Researcher: The target is a bacterial cyclophilin TM1367-like domain-containing protein.

Target sequence: MSVREIQIKIKNIIVDAQLNETKTAEAIWQKLPIKSTVKTWGEEIYFSIPVKEELENPVEVVKLGDLGYWPPGEAFCIFFGKTPVSTNSEIKPASAVTIVGKIKGPLDLFKNIFDGEEIIIDKK

Starting nanobody, numbered sequentially: QVQLQESGGGLVQAGSSLRLACAATGSTSGISVMGWYRQAPGKQRGMVAIILSDGDTRYADSVKGRFTISRDNAKNTVYLQMNSLKPEDTATYYCHALVLREGGDDAGMYQYWGQGTQVTVSS

Structure prediction before any mutation:
């Protein structure tokens, strides 16, 4: 089975990641490359993408380094730490997301990203 | 299209109390989280306290047991009761609202900030 490796490029940062085998991740893969403008919310980066999918195996708790998809905003999400609504033990999105993949590099590189930065996601 | 107006800041001595209020007006349907952030000179803006639409709350460790957030749903107003104030609580306090819209042409996640209110705690 082929591995869907991607690169996430933002400011002077390039980080490797991998999309999973969800229907949503396949739809994202078929639309690469994607260029967008980020917003931040706690230690989450999110941005709109040209993918329209319903929730798939939705979760309300995510893991550090998860990539998510949030249907109402058609948003790609990068969870690199706690969001404001997280608990001591759990990273929580604002509402349910589909997990579409995982970051494969250092997460602390995302801590200096601010609203309005351009982001590019492409096949590796 | 949400406007946030803070009030209640000021200069007080250590050990004193203050109560901040933040009124939300405009297109306030879909407000999911409201709360308070603060920023001292040379520091990054950090979460102080938030209240979720279901009434659940979160607090920064540095304020637990001293600060209490509450909300009047009828007025779309949140309050921050700040007791046992310390000089390190000195900061500009900003109201924040997170709005989730799940349907329609304006679906998405939106963040709104107030203009800030100064709290200064002298030793």

Modeller: All structures and outcomes here are computed predictions, with no binding measurements behind them.

Researcher: I'm worried R58F with R101L might wreck binding. Should I be?

Modeller: Yes, predicted binding worsens sharply, with no reliable placement on the target. The binder's Arg58, in CDR2, hydrogen-bonds to the backbone of target Val85 and Ser86, which phenylalanine cannot do. Its Arg101, in CDR3, only grazes target Pro72. Losing those bonds is a plausible cause, though neither change is isolated.

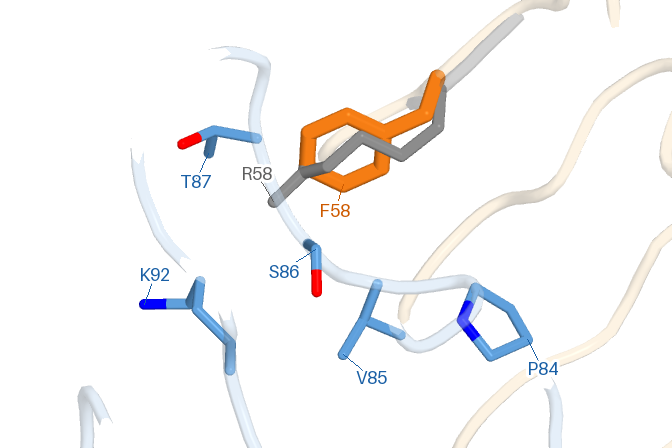
R58F near target Val85, Ser86 and Lys92, with the old side chain gray, the new one orange and target residues blue. These views use one predicted model apiece and draw its polar contacts as dashes; a bond that most other predictions lack is treated as absent in the text.

Researcher: Would E102R with G108T bind more weakly than the parent sequence, or more strongly?

Modeller: Much more weakly, the model suggests, and its position is uncertain. In CDR3, Glu102 rests against target Pro72, while Gly108 skims target Trp70, Pro72 and Gly73. Either the charge reversal or the added bulk could unsettle this loop.

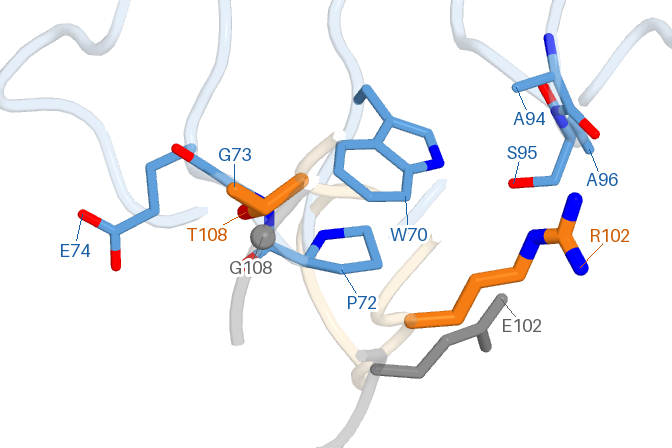
E102R and G108T near target Trp70, Pro72 and Gly73.

Researcher: Any binding benefit from R58T with H96F?

Modeller: None, it's a large predicted liability. Thr58 hydrogen-bonds to target Lys92 instead of the Val85 and Ser86 backbone. CDR3 position 96, which brushed target Trp41, now meets Val85. The binder shifts, gaining backbone bonds to target Pro84 and Pro72 but losing CDR2 packing on Pro84 and Val85. The new contacts apparently don't compensate.

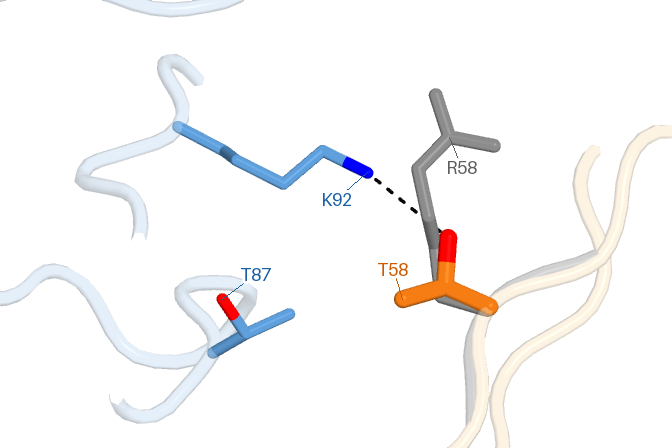
R58T near target Thr87 and Lys92.

Researcher: Should I worry about L52F with G108A?

Modeller: Yes, predicted binding falls steeply, and no clear arrangement emerges. CDR2's Leu52 nestles against target Val85, where a rigid ring may fit poorly. Alternatively, even alanine may be too much at binder position 108.

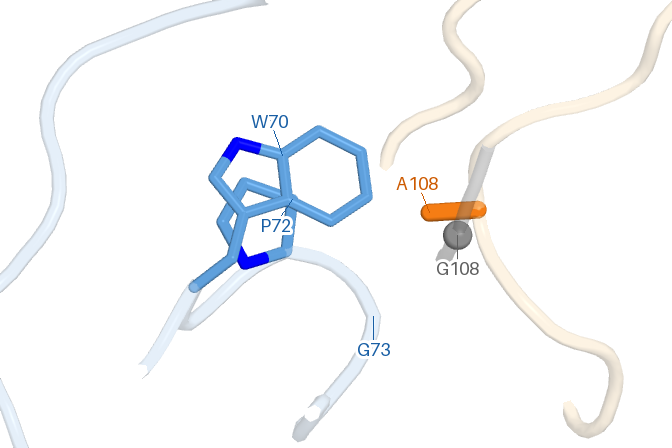
G108A near target Trp70, Pro72 and Gly73.

Researcher: Does L52F with Q111L come out weaker or stronger?

Modeller: Far weaker in the prediction, again without a dependable placement. Besides altering the contact with target Val85, this removes CDR3's Gln111, which lies against target Trp41 and hydrogen-bonds to Tyr46 and the Thr40 backbone. Leucine's side chain cannot make those bonds.

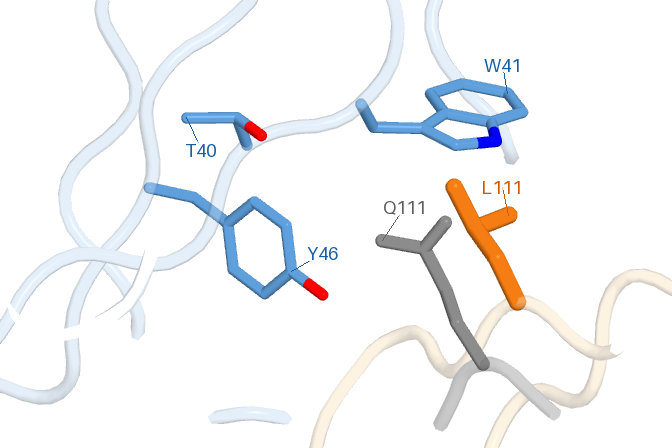
Q111L near target Thr40, Trp41 and Tyr46.

Researcher: Anything to gain from R101F with Q111T?

Modeller: No, a heavy loss is predicted, and the complex is unresolved. Threonine is polar but may be too short to reach Gln111's partners, target Thr40 and Tyr46. The new ring at binder position 101 could also contribute.

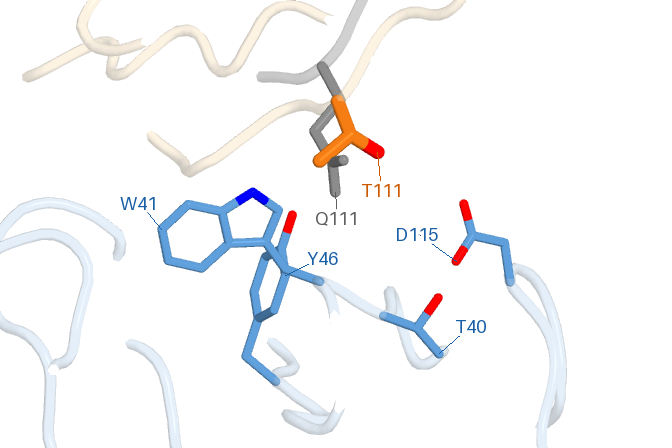
Q111T near target Thr40, Trp41 and Tyr46.

Researcher: Could H96W with E102L damage binding?

Modeller: Yes, severely, according to the model, which cannot settle on a placement. Tryptophan adds bulk where His96 only brushed target Trp41, and leucine removes the charge beside target Pro72. Either might matter. The parent sequence is still the starting one.

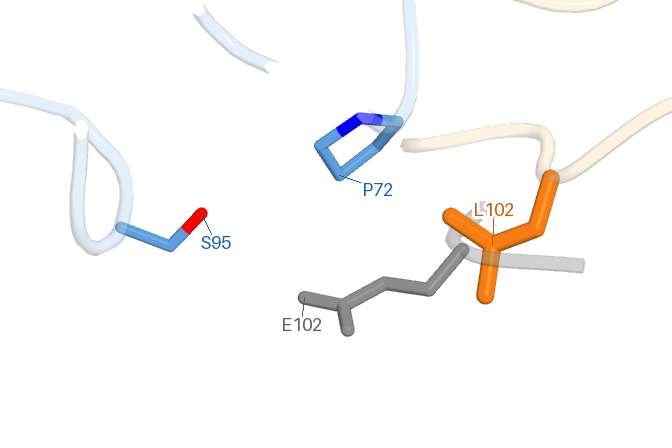
E102L near target Pro72 and Ser95.

Researcher: Would A107R with M109R bind more weakly or more strongly?

Modeller: More strongly, the prediction says, so both carry forward. In CDR3, Arg107 keeps alanine's contact with target Pro72, adding a salt bridge to Glu74 and hydrogen bonds to the Pro71 and Pro72 backbone. Arg109 gives up methionine's packing on target Trp41, keeps Tyr46 and Trp70, and pairs with Glu44. Arginine probably suits both sites because its long stem lies along rings while its charged tip reaches an acid.

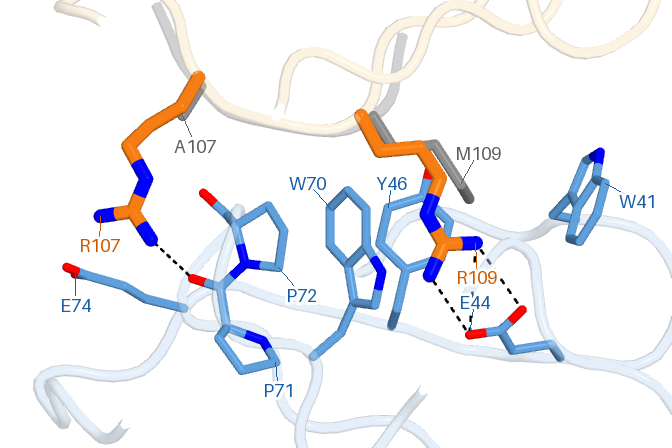
A107R and M109R near target Glu44, Tyr46, Trp70, Pro72 and Glu74.

Researcher: Any benefit from G108M?

Modeller: None. This change alone greatly weakens predicted binding and leaves the placement uncertain. Gly108 passes close to target Trp70, Pro72 and Gly73, so I infer that a side chain crowds them, or that the loop needs glycine's backbone freedom.

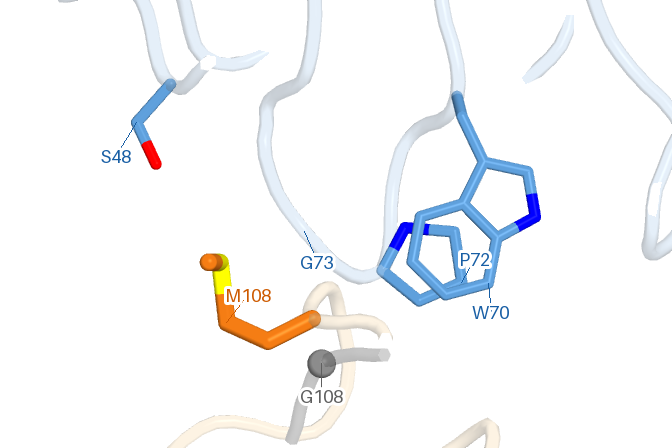
G108M near target Trp70, Pro72 and Gly73.

Researcher: I'm worried about R101L by itself. Should I be?

Modeller: No, it improves predicted binding and joins the parent sequence. Leucine grazes target Pro72 just as arginine did, so the contacts don't explain the gain. This casts more suspicion on R58F in the first step, although the parent sequence differed then.

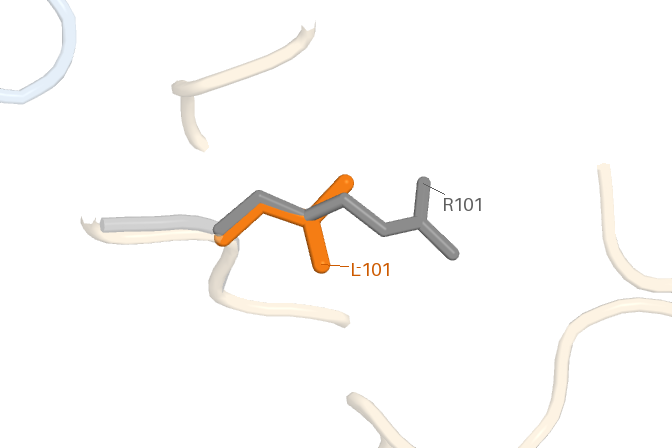
R101L, with no target residue close enough to be drawn.

Researcher: Is R109Y weaker or stronger?

Modeller: Much weaker, as modelled, with no convincing fit. Tyrosine cannot replace Arg109's salt bridge to target Glu44. Both methionine and arginine fitted against target Tyr46 and Trp70, so this site may also prefer a flexible chain to a rigid ring.

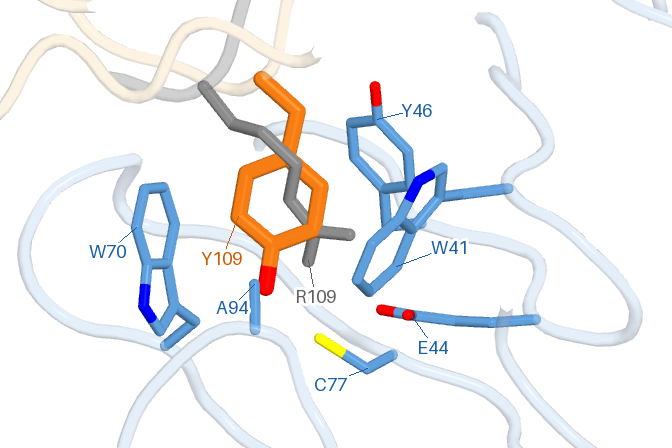
R109Y near target Glu44, Tyr46 and Trp70.

Researcher: Do E102L and R107G together help?

Modeller: No, they're predicted to hurt badly, and the binder's position becomes unclear. Glu102 now hydrogen-bonds to target Ser95, which leucine cannot do. Glycine removes Arg107's salt bridge to target Glu74 and its side-chain contacts around Pro72. Both losses could count.

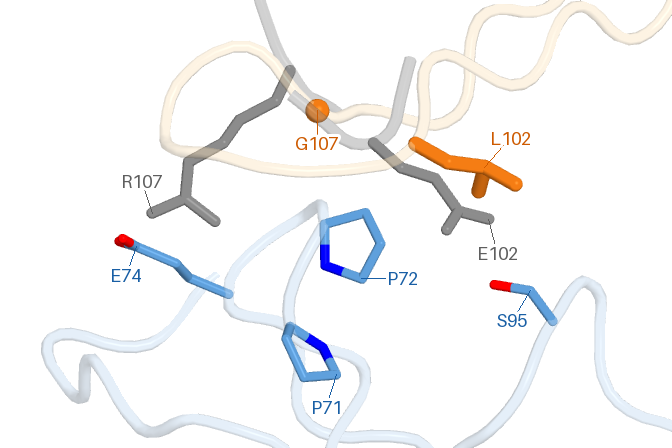
E102L and R107G near target Pro71, Pro72, Glu74 and Ser95.

Researcher: Is L98F with L101R a risk to binding?

Modeller: Yes, a large drop is predicted. CDR3's Phe98 keeps leucine's contact with target Trp41 and adds Ala94, while Arg101 only skims target Trp70 and Pro72. Meanwhile, binder Ile50 loses its packing on target Val85, and Arg58 its bond to that residue's backbone. The ring may nudge CDR2 away, but this step also undoes a helpful change.

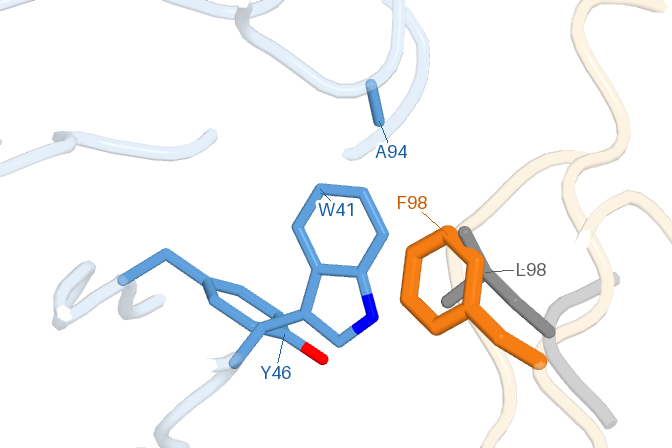
L98F near target Trp41, Tyr46 and Ala94.

Researcher: Would L52I with G103S bind more weakly or more strongly?

Modeller: More strongly, by prediction, and both enter the parent sequence. Ile52 sits against target Val85 as leucine did, and CDR3 position 103 makes no lasting target contact before or after. Isoleucine might fit more snugly, or serine might steady the loop, but the contacts reveal neither.

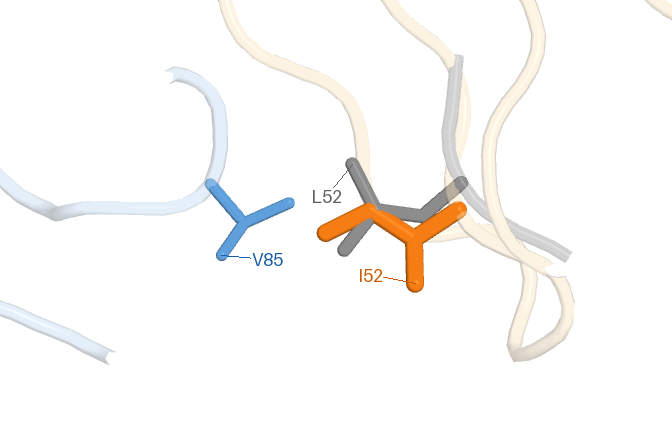
L52I beside target Val85.

Researcher: Any benefit from L98F with G108R?

Modeller: None. Predicted binding is far poorer, with no trustworthy placement. Both add bulk, beside target Trp41 and Trp70 respectively. Since methionine alone was so costly at binder position 108, arginine there may be enough to explain it.

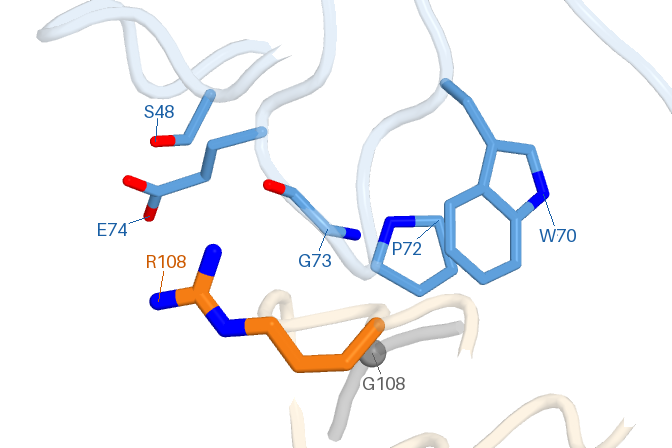
G108R near target Trp70, Pro72, Gly73 and Glu74.

Researcher: Should R107G alone worry me?

Modeller: Yes, it greatly weakens predicted binding. The salt bridge to target Glu74 disappears, and glycine merely brushes Pro72 and Gly73. Binder Gly108 gains a backbone bond to target Pro72 and Arg109 reaches Ala94, but binder Glu102 leaves Pro72 and Gln111 loses its bond to target Tyr46. Arg107 seems to help hold the whole loop in place, despite lying near the like charge of target Lys52.

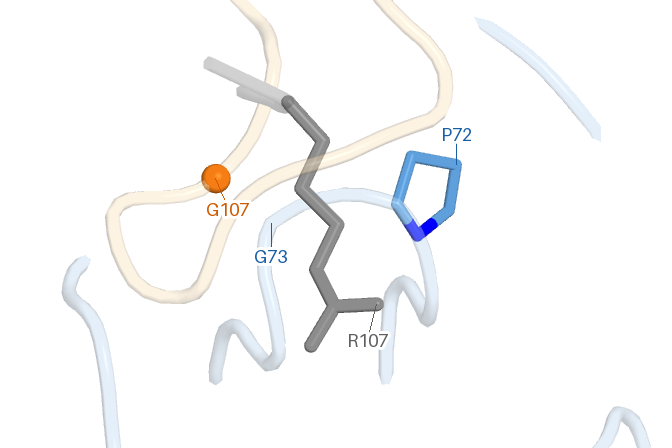
R107G near target Pro72 and Gly73.

Researcher: Which design is best overall?

Modeller: The one carrying L52I, R101L, G103S, A107R and M109R. It is predicted to bind far better than the start, with a confidently modelled interface.

Its sequence: QVQLQESGGGLVQAGSSLRLACAATGSTSGISVMGWYRQAPGKQRGMVAIIISDGDTRYADSVKGRFTISRDNAKNTVYLQMNSLKPEDTATYYCHALVLLESGDDRGRYQYWGQGTQVTVSS

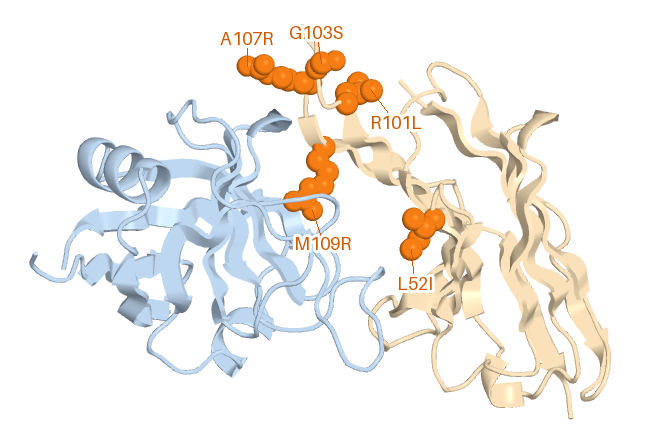
The whole final complex, with the target pale blue, the binder pale orange and side chains that differ from the start as orange spheres.

Researcher: What does this target want from a binder?

Modeller: The predictions favor aliphatic side chains around target Val85, supplied by binder Val33, Ile50 and Ile52, with Arg58 bonding to the Val85 and Ser86 backbone.

In CDR3, they favor arginines at 107 and 109, which lie against target Pro72, Tyr46 and Trp70 while reaching Glu74 and Glu44. Binder Leu98 covers target Trp41, and Leu100 meets Trp70 and Ala94. Polar side chains with enough reach complete the interface: binder Glu102 bonds to target Ser95, and Gln111 to Thr40 and Tyr46. Leucine is preferred over arginine at binder position 101, for reasons the contacts leave open.

The clearest things to avoid are replacing binder Gly108, stripping the side chain from 107 and putting tyrosine at 109. Larger aromatics at 52, 96 and 98, and replacements at 58, 102 and 111, also fare poorly in the predictions, but they appear only in paired changes, so their individual costs remain uncertain.